Student: How can a nanobody grip a helical surface that mixes oily leucines with acidic side chains? The target is the bacterial antitoxin TumA: MRKQTIQYTSPLDALVAVAKRLSVYEQEQKMDSEEFFDKYNRGLLADDARFIEWANDYRHYLALHQELEQRLN

The starting nanobody, numbered sequentially along its chain, is: QVQLQESGGGLVQAGGSLRLSCAASGTILILYNTGWYRQAPGKEREFVATITVFGRTHYADSVKGRFTISRDNAKNTVYLQMNSLKPEDTAVYYCAVYRRGYRRASDSNAYWGQGTQVTVSS

A model of the two together, with the target as the first chain:
């Protein structure tokens, strides 16, 4: 059995890492990321530095998800 | 194309346990929500459990504390561990894979397996 090293050098590893961060944001705010992102982009949320990080991670998740879906097809 | 294969069903006495598996091909399960649903003869299909793309789990009240949903990303498989089984749990169990943004799987938003029979005798 080879040693396992956790690396963010592949889109799949990056997706797993970002998804974990999104889970934490969602639990803390009691809101799913899709609802959050819609409200964020419409300017319906208070200014909060944590929302900037959440929005950036959600964008990364969407890009990684799209890349992986394209590779499966 | 996406294909889902359930396994692990069978006949078990009340109080017993079963573990259902849902193995996927044609996709990677961590990209989607995966849920378990069940349907007894003459009844509507009902929600049992879901695991989200982000790993959060949700359960129907009737199974909380007895059933556990989990995902093994390396095996591309979702499990339903069913403990303390009751005759009321008798049904065909289906797994379903559906996109993030939906709370529940439906005929229009999901890929469904063919189901596995679980029978719990008294």
């Amino acid at each position: 059995m080879r040693k396992q090293t956790i690396q963010y050098t592949s889109p799949l590893d990056a997706l797993v890492a970002v998804a974990k961060r999104l889970s934490v944001y969602e639990q803390e705010q009691k809101m799913d990321s899709e609802e959050f992102f819609d409200k964020y982009n419409r300017g319906l949320l208070a200014d909060d530095a944590r929302f900037i990080e959440w929005a950036n991670d959600y964008r990364h998740y969407l890009a990684l998800h799209q890349e992986l879906e394209q590779r499966l097809n | 194309q996406v294909q889902l294969q359930e396994s692990g069903g069978g006949l078990v006495q009340a109080g017993g346990s079963l573990r259902l598996s849902c193995a996927a091909s044609g996709t990677i399960l961590i990209l989607y929500n995966t849920g378990w649903y069940r349907q007894a003869p003459g009844k509507e299909r009902e929600f049992v459990a879901t695991i989200t793309v982000f790993g959060r789990t949700h359960y129907a009240d009737s199974v909380k504390g007895r059933f556990t949903i989990s995902r093994d990303n390396a095996k591309n498989t979702v499990y339903l561990q069913m403990n303390s089984l009751k005759p009321e749990d008798t049904a065909v169990y289906y797994c379903a894979v559906y996109r993030r943004g939906y709370r529940r799987a439906s005929d229009s938003n999901a890929y469904w397996g063919q189901g596995t029979q679980v029978t719990v005798s008294s």

Tutor: It must cover the nonpolar patches while giving any buried charge a partner. All structures and binding changes here are computed, with no measurement to confirm them. Each step is compared with the baseline, the best design so far.

Student: In CDR1, Leu31 rests against target His65 and Leu68, and its backbone hydrogen-bonds to His65. What about proline in place of Leu31?

Tutor: That is computed to be unfavorable, and no reliable pose emerges. Proline lacks an amide hydrogen and restricts the backbone, which may disrupt that bond.

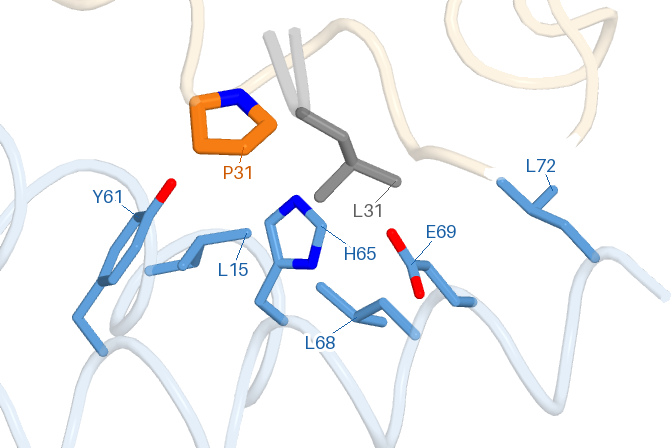
Proline replacing Leu31 near target His65 and Leu68, with the old side chain gray, the new one orange and the target blue. The close-ups each come from a single predicted structure, whose polar contacts are dashed; the description keeps to bonds found in a majority of the models.

Student: And aspartate in place of Tyr102, a CDR3 residue with no lasting target contact?

Tutor: It is predicted to be harmless, though no gain, so the baseline stays. Aspartate also stays clear of the target, probably explaining the indifference.

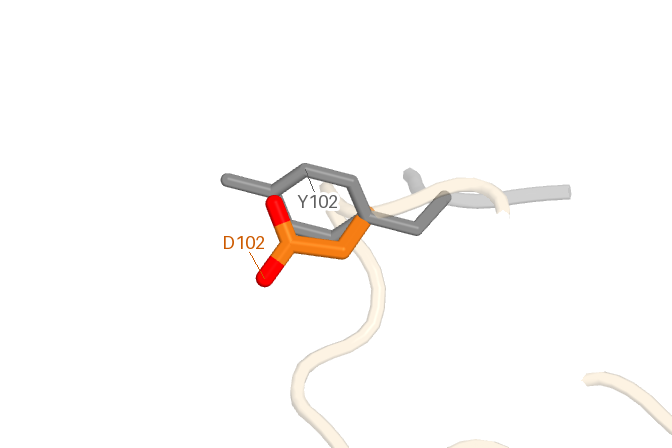
Aspartate replacing Tyr102, with no target residue close enough to draw.

Student: Take tyrosine in place of Ile30, threonine in place of Leu31 and valine in place of Phe54. Ile30 touches target Leu12, Leu15 and Val16; Phe54, in CDR2, meets target Ala19, Leu22, Glu26 and Tyr61.

Tutor: This is a poorer predicted binder, with an uncertain placement. Reshaping so much nonpolar surface may spoil the fit, but no single mutation can be blamed.

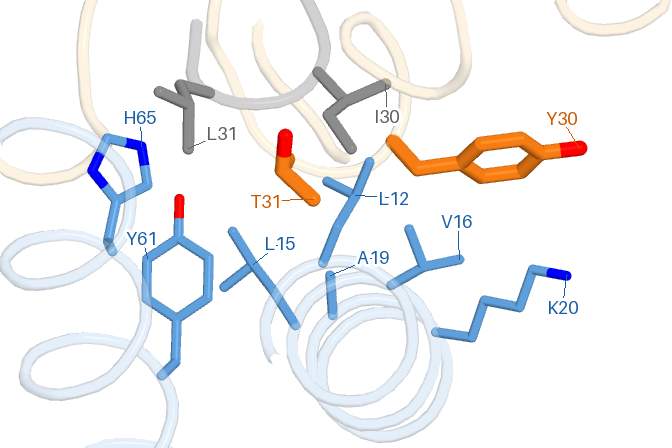
Threonine at 31 and tyrosine at 30, near target Leu12, Leu15, Val16 and His65.

Student: What of leucine in place of Ile28, which leans on target Leu72 from CDR1?

Tutor: The modelled interaction gets stronger, making this the baseline. Leucine keeps that contact, while binder Leu31 gains target Leu15 and binder Arg56 packs against target Glu26. The different branching may help the loop settle.

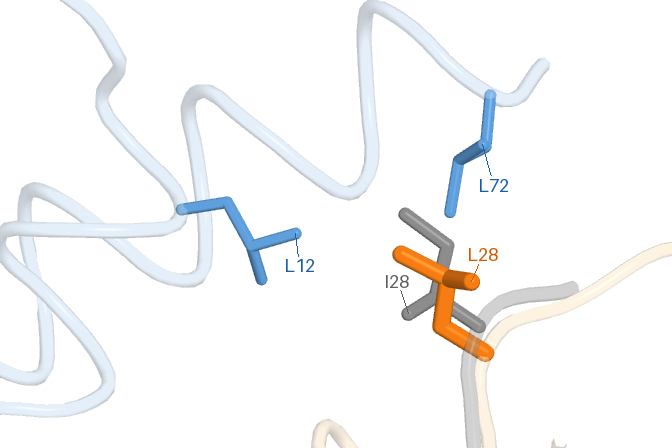
Leucine replacing Ile28, beside target Leu12 and Leu72.

Student: Suppose we put methionine in place of Leu31 and threonine in place of Val53, which touches target Tyr61 from CDR2.

Tutor: The pair is predicted to be harmful. Threonine retains Tyr61, and methionine keeps the His65 bond and reaches target Glu69, but binder positions 30 and 31 both lose target Leu15. That loss, or threonine's polarity, could be responsible.

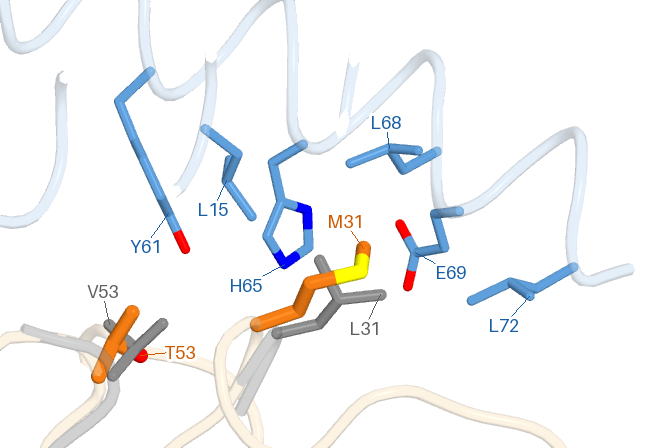
Methionine at 31 and threonine at 53, with target Leu15, Tyr61, His65 and Glu69.

Student: Consider lysine in place of Tyr32, asparagine in place of Thr52 and proline in place of Arg100. Tyr32 hydrogen-bonds to target Glu69, Thr52 has no steady partner, and Arg100 forms a salt bridge with target Glu34 and a hydrogen bond with target Tyr58.

Tutor: The modelled interaction gets much weaker. With no trustworthy pose, contacts cannot tell us which mutation matters.

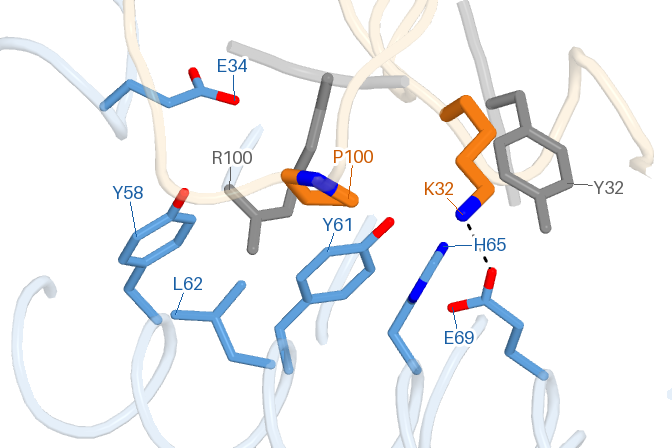
Proline at 100 and lysine at 32, near target Glu34, Tyr58 and Glu69.

Student: What about lysine in place of Tyr32 with lysine in place of Gly101, which only grazes target Glu34?

Tutor: That is computed to be unfavorable, and the pose is unresolved. Lys32 is common to both setbacks, suggesting that a positive charge cannot substitute for tyrosine beside target Glu69, though it is never tested alone.

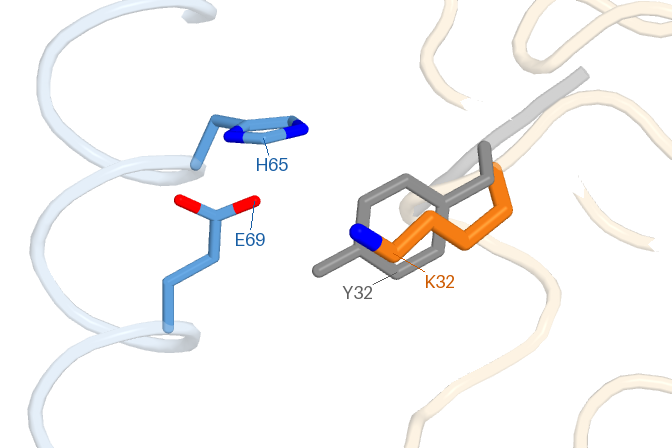
Lysine replacing Tyr32, near target His65 and Glu69.

Student: And proline in place of Arg100, the partner of target Glu34 and Tyr58, with lysine in place of Gly101?

Tutor: This is a far better predicted binder and becomes the baseline. Proline lies against target Tyr61 and His65, while lysine just brushes target Glu34, Tyr58 and Leu62. Binder Arg56 gains target Lys30, Met31 and Asp32, although CDR1 loses target Leu15 and Leu72. A rigid ring against aromatic side chains may be worth more than the salt bridge. Since both mutations are tolerated here, suspicion of Lys32 grows.

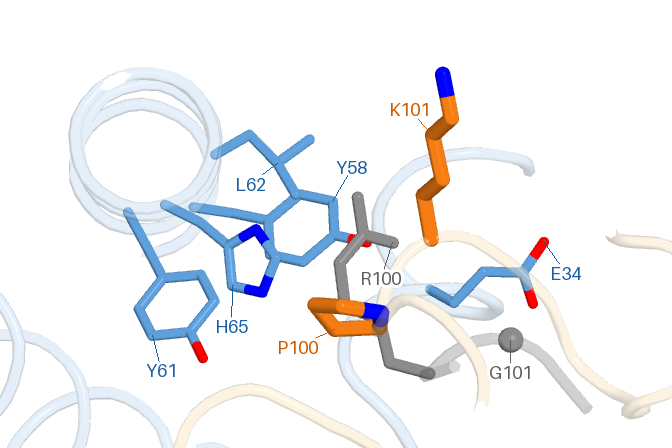
Proline at 100 and lysine at 101, with target Glu34, Tyr58, Tyr61 and His65.

Student: Take valine in place of Thr34, asparagine in place of Thr52 and aspartate in place of Tyr102. Only Thr52 reaches the target, lightly, at Glu26 and Asp32.

Tutor: Together they are predicted to be helpful, and all are carried forward. Asn52 hydrogen-bonds to target Glu26, and CDR1 regains target Leu15 and Leu72. Binder Val34 and Asp102 make no steady contact. The new bond is a plausible cause, but it isn't isolated.

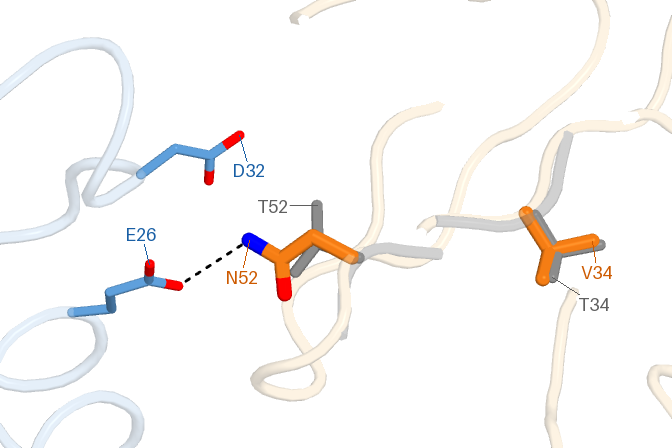
Asparagine at 52 and valine at 34, with target Glu26 and Asp32.

Student: What about glutamine in place of Phe54 and glutamate in place of Arg56? Phe54 now nestles among target Ala19, Leu22, Ser23, Glu26, Ser33, Tyr58 and Tyr61, and Arg56 pairs with target Asp32.

Tutor: The result is computed to be strongly unfavorable, with no dependable pose. Removing a well-surrounded ring and setting an acid beside acids could each be costly.

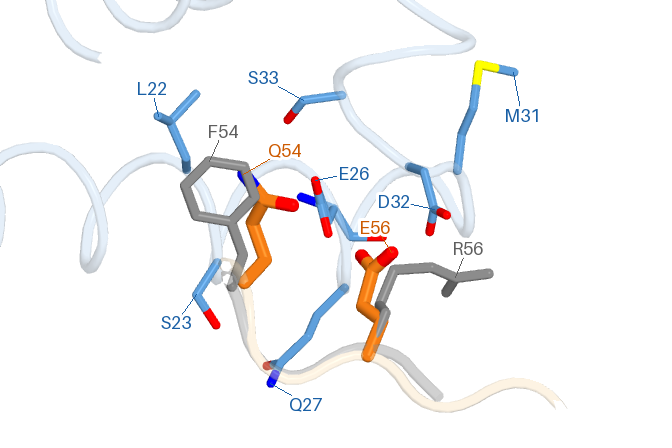
Glutamine at 54 and glutamate at 56, laid onto the earlier design's pose near target Leu22, Glu26 and Asp32.

Student: Consider glutamine in place of Thr27, phenylalanine in place of His58 and methionine in place of Arg103. Thr27 skims target Leu72, His58 hydrogen-bonds to target Asp32, and Arg103 forms a salt bridge with target Glu34.

Tutor: That gives a much poorer predicted binder, which cannot be placed reliably. Phenylalanine and methionine cannot supply those polar bonds, so the acids may be left unpartnered, though the blame cannot be divided.

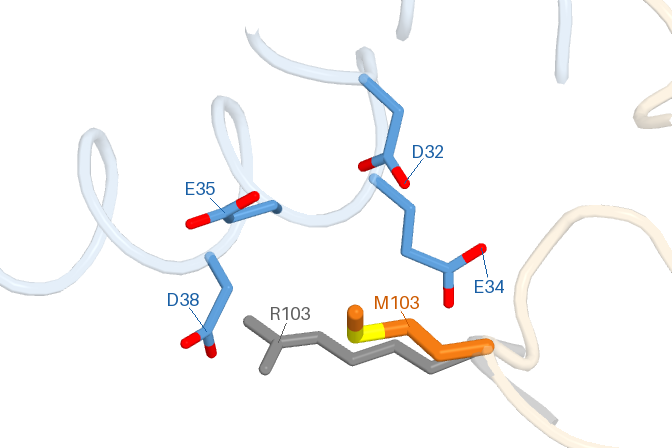
Methionine replacing Arg103, near target Asp32, Glu34 and Glu35.

Student: Lys101 has only glancing contact with target Glu34, Tyr58 and Leu62. What does glycine in place of Lys101 do?

Tutor: The modelled interaction gets weaker, even though glycine's backbone hydrogen-bonds to Glu34 and Tyr58. Contacts don't explain this; lysine may offer longer-range attraction to the acidic surface, or a less floppy loop.

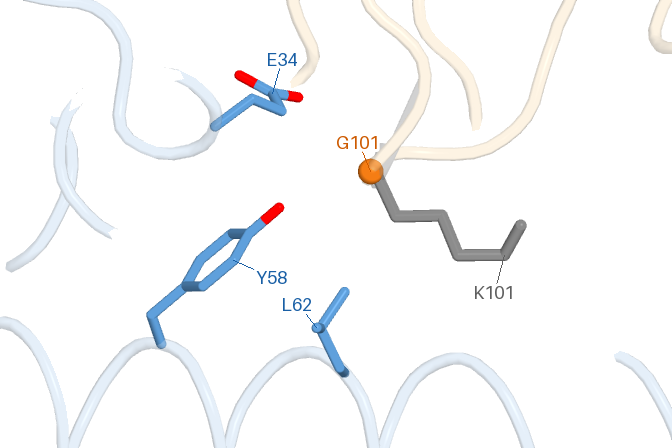
Glycine replacing Lys101, beside target Glu34, Tyr58 and Leu62.

Student: And tryptophan in place of Val53, against target Tyr61, with phenylalanine in place of Arg103, the partner of target Glu34?

Tutor: The combination is predicted to be very harmful, and the docking is unclear. Tryptophan may be too bulky, and phenylalanine forfeits the salt bridge; either could suffice.

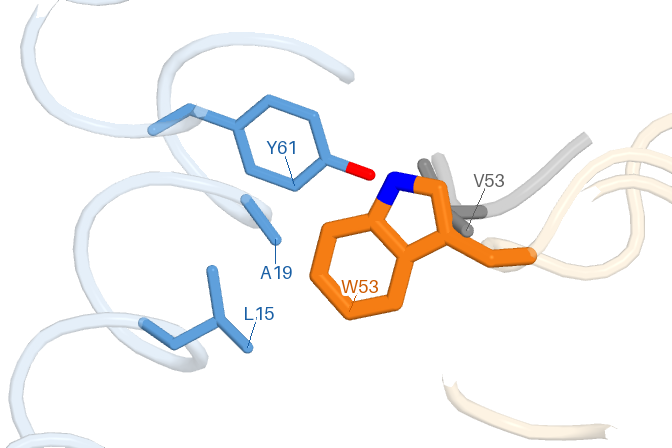
Tryptophan replacing Val53, near target Leu15, Ala19 and Tyr61.

Student: What about histidine in place of Asn52, which hydrogen-bonds to target Glu26?

Tutor: It is a far poorer predicted binder. Histidine bonds to target Glu26 and Glu34 and presses on target Asp32, but binder Arg56 and His58 lose contacts with that aspartate, and binder Val53 leaves target Tyr61. The larger ring seems to displace its neighbors.

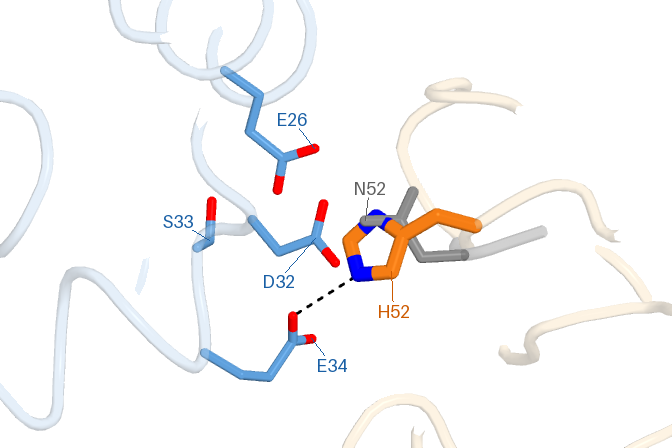
Histidine replacing Asn52, among target Glu26, Asp32 and Glu34.

Student: Pro100 sits against target Tyr61 and His65. How does arginine in place of Pro100 fare?

Tutor: The modelled interaction gets much weaker. The bonds to target Glu34 and Tyr58 return, but binder Arg56 loses its packing against target Lys30, Met31 and Asp32. This isolates proline's contribution, which probably includes positioning the neighboring loop.

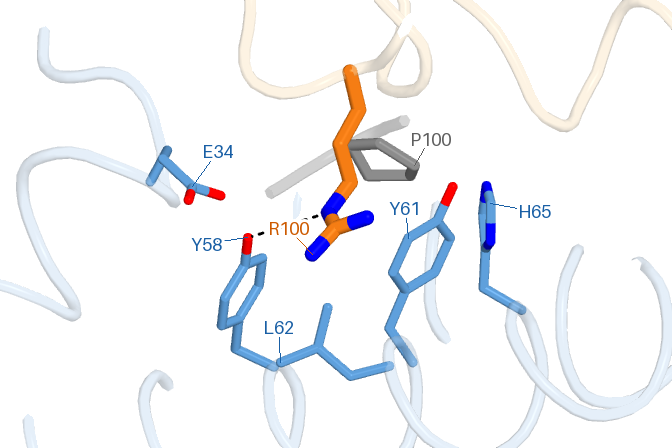
Arginine replacing Pro100, with target Glu34, Tyr58, Tyr61 and His65.

Student: And isoleucine in place of Leu31, which touches target Leu15, His65 and Leu68?

Tutor: That is computed to be favorable, so it joins the baseline. Isoleucine keeps Leu15 and the backbone bond to His65, trading Leu68 for target Glu69, against which binder Tyr32 now also packs. Its branched, nonpolar shape may seat the loop more snugly.

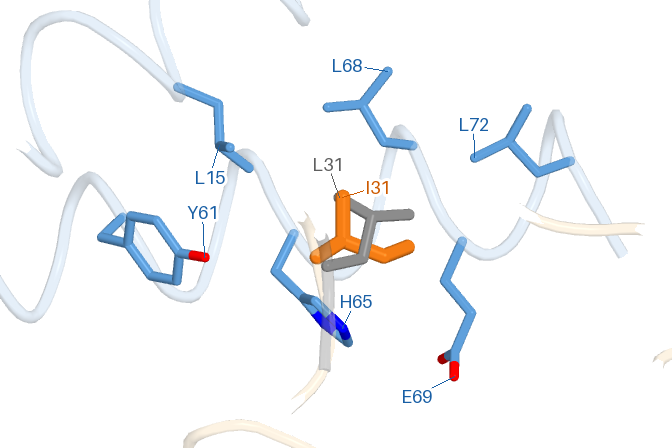
Isoleucine replacing Leu31, near target Leu15, His65, Leu68 and Glu69.

Student: Thr27 now hydrogen-bonds to target Asn73. What about alanine in place of Thr27?

Tutor: It is predicted to be harmful. Alanine makes no steady contact, so the missing hydroxyl likely accounts for the loss.

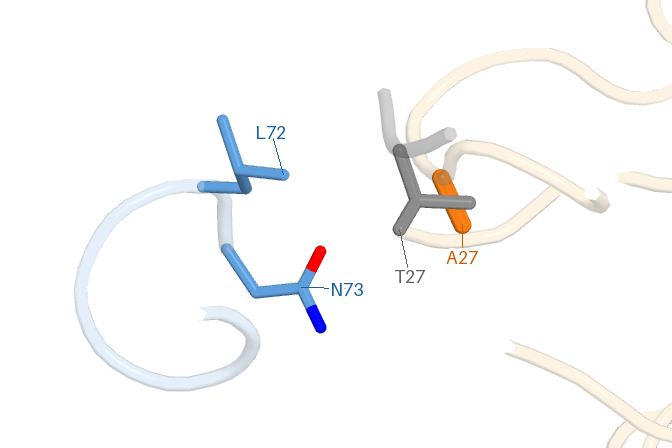
Alanine replacing Thr27, near target Leu72 and Asn73.

Student: Which design comes out best?

Tutor: The one carrying Leu28, Ile31, Val34, Asn52, Pro100, Lys101 and Asp102, a far better predicted binder than the start, with a confidently modelled interface: QVQLQESGGGLVQAGGSLRLSCAASGTLLIIYNVGWYRQAPGKEREFVATINVFGRTHYADSVKGRFTISRDNAKNTVYLQMNSLKPEDTAVYYCAVYRPKDRRASDSNAYWGQGTQVTVSS

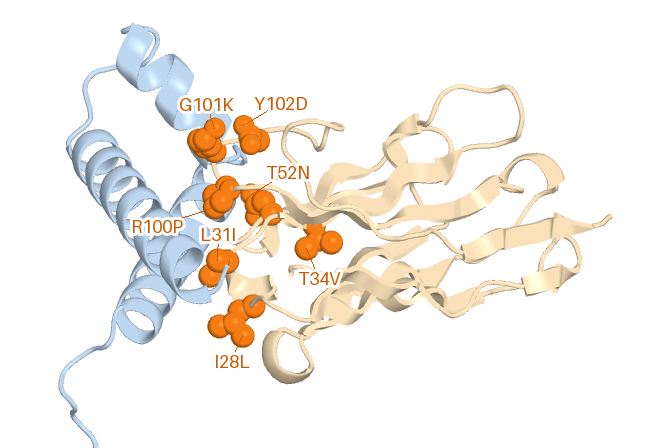
The final complex, target pale blue and binder pale orange, with side chains that differ from the start as orange spheres.

Student: So what does this target want?

Tutor: The predictions favor nonpolar shapes against its helices: binder Leu28 on target Leu72, Ile31 on Leu15 and His65, and Val53, Phe54 and Pro100 around Tyr61. Its polar groups want partners: binder Asn52 for target Glu26, Arg56 and His58 for Asp32, Arg103 for Glu34, Tyr32 and Arg99 for Glu69, and Thr27 for Asn73. Several of these assignments rest only on contacts or combined mutations. Lysine also beats glycine at binder position 101.

The predictions disfavor proline at binder position 31, histidine at 52, arginine at 100 and alanine at 27, and less certainly lysine at 32 or losing the positive charges at 56 and 103. Above all, they discourage gaining a polar bond at the expense of the surrounding fit.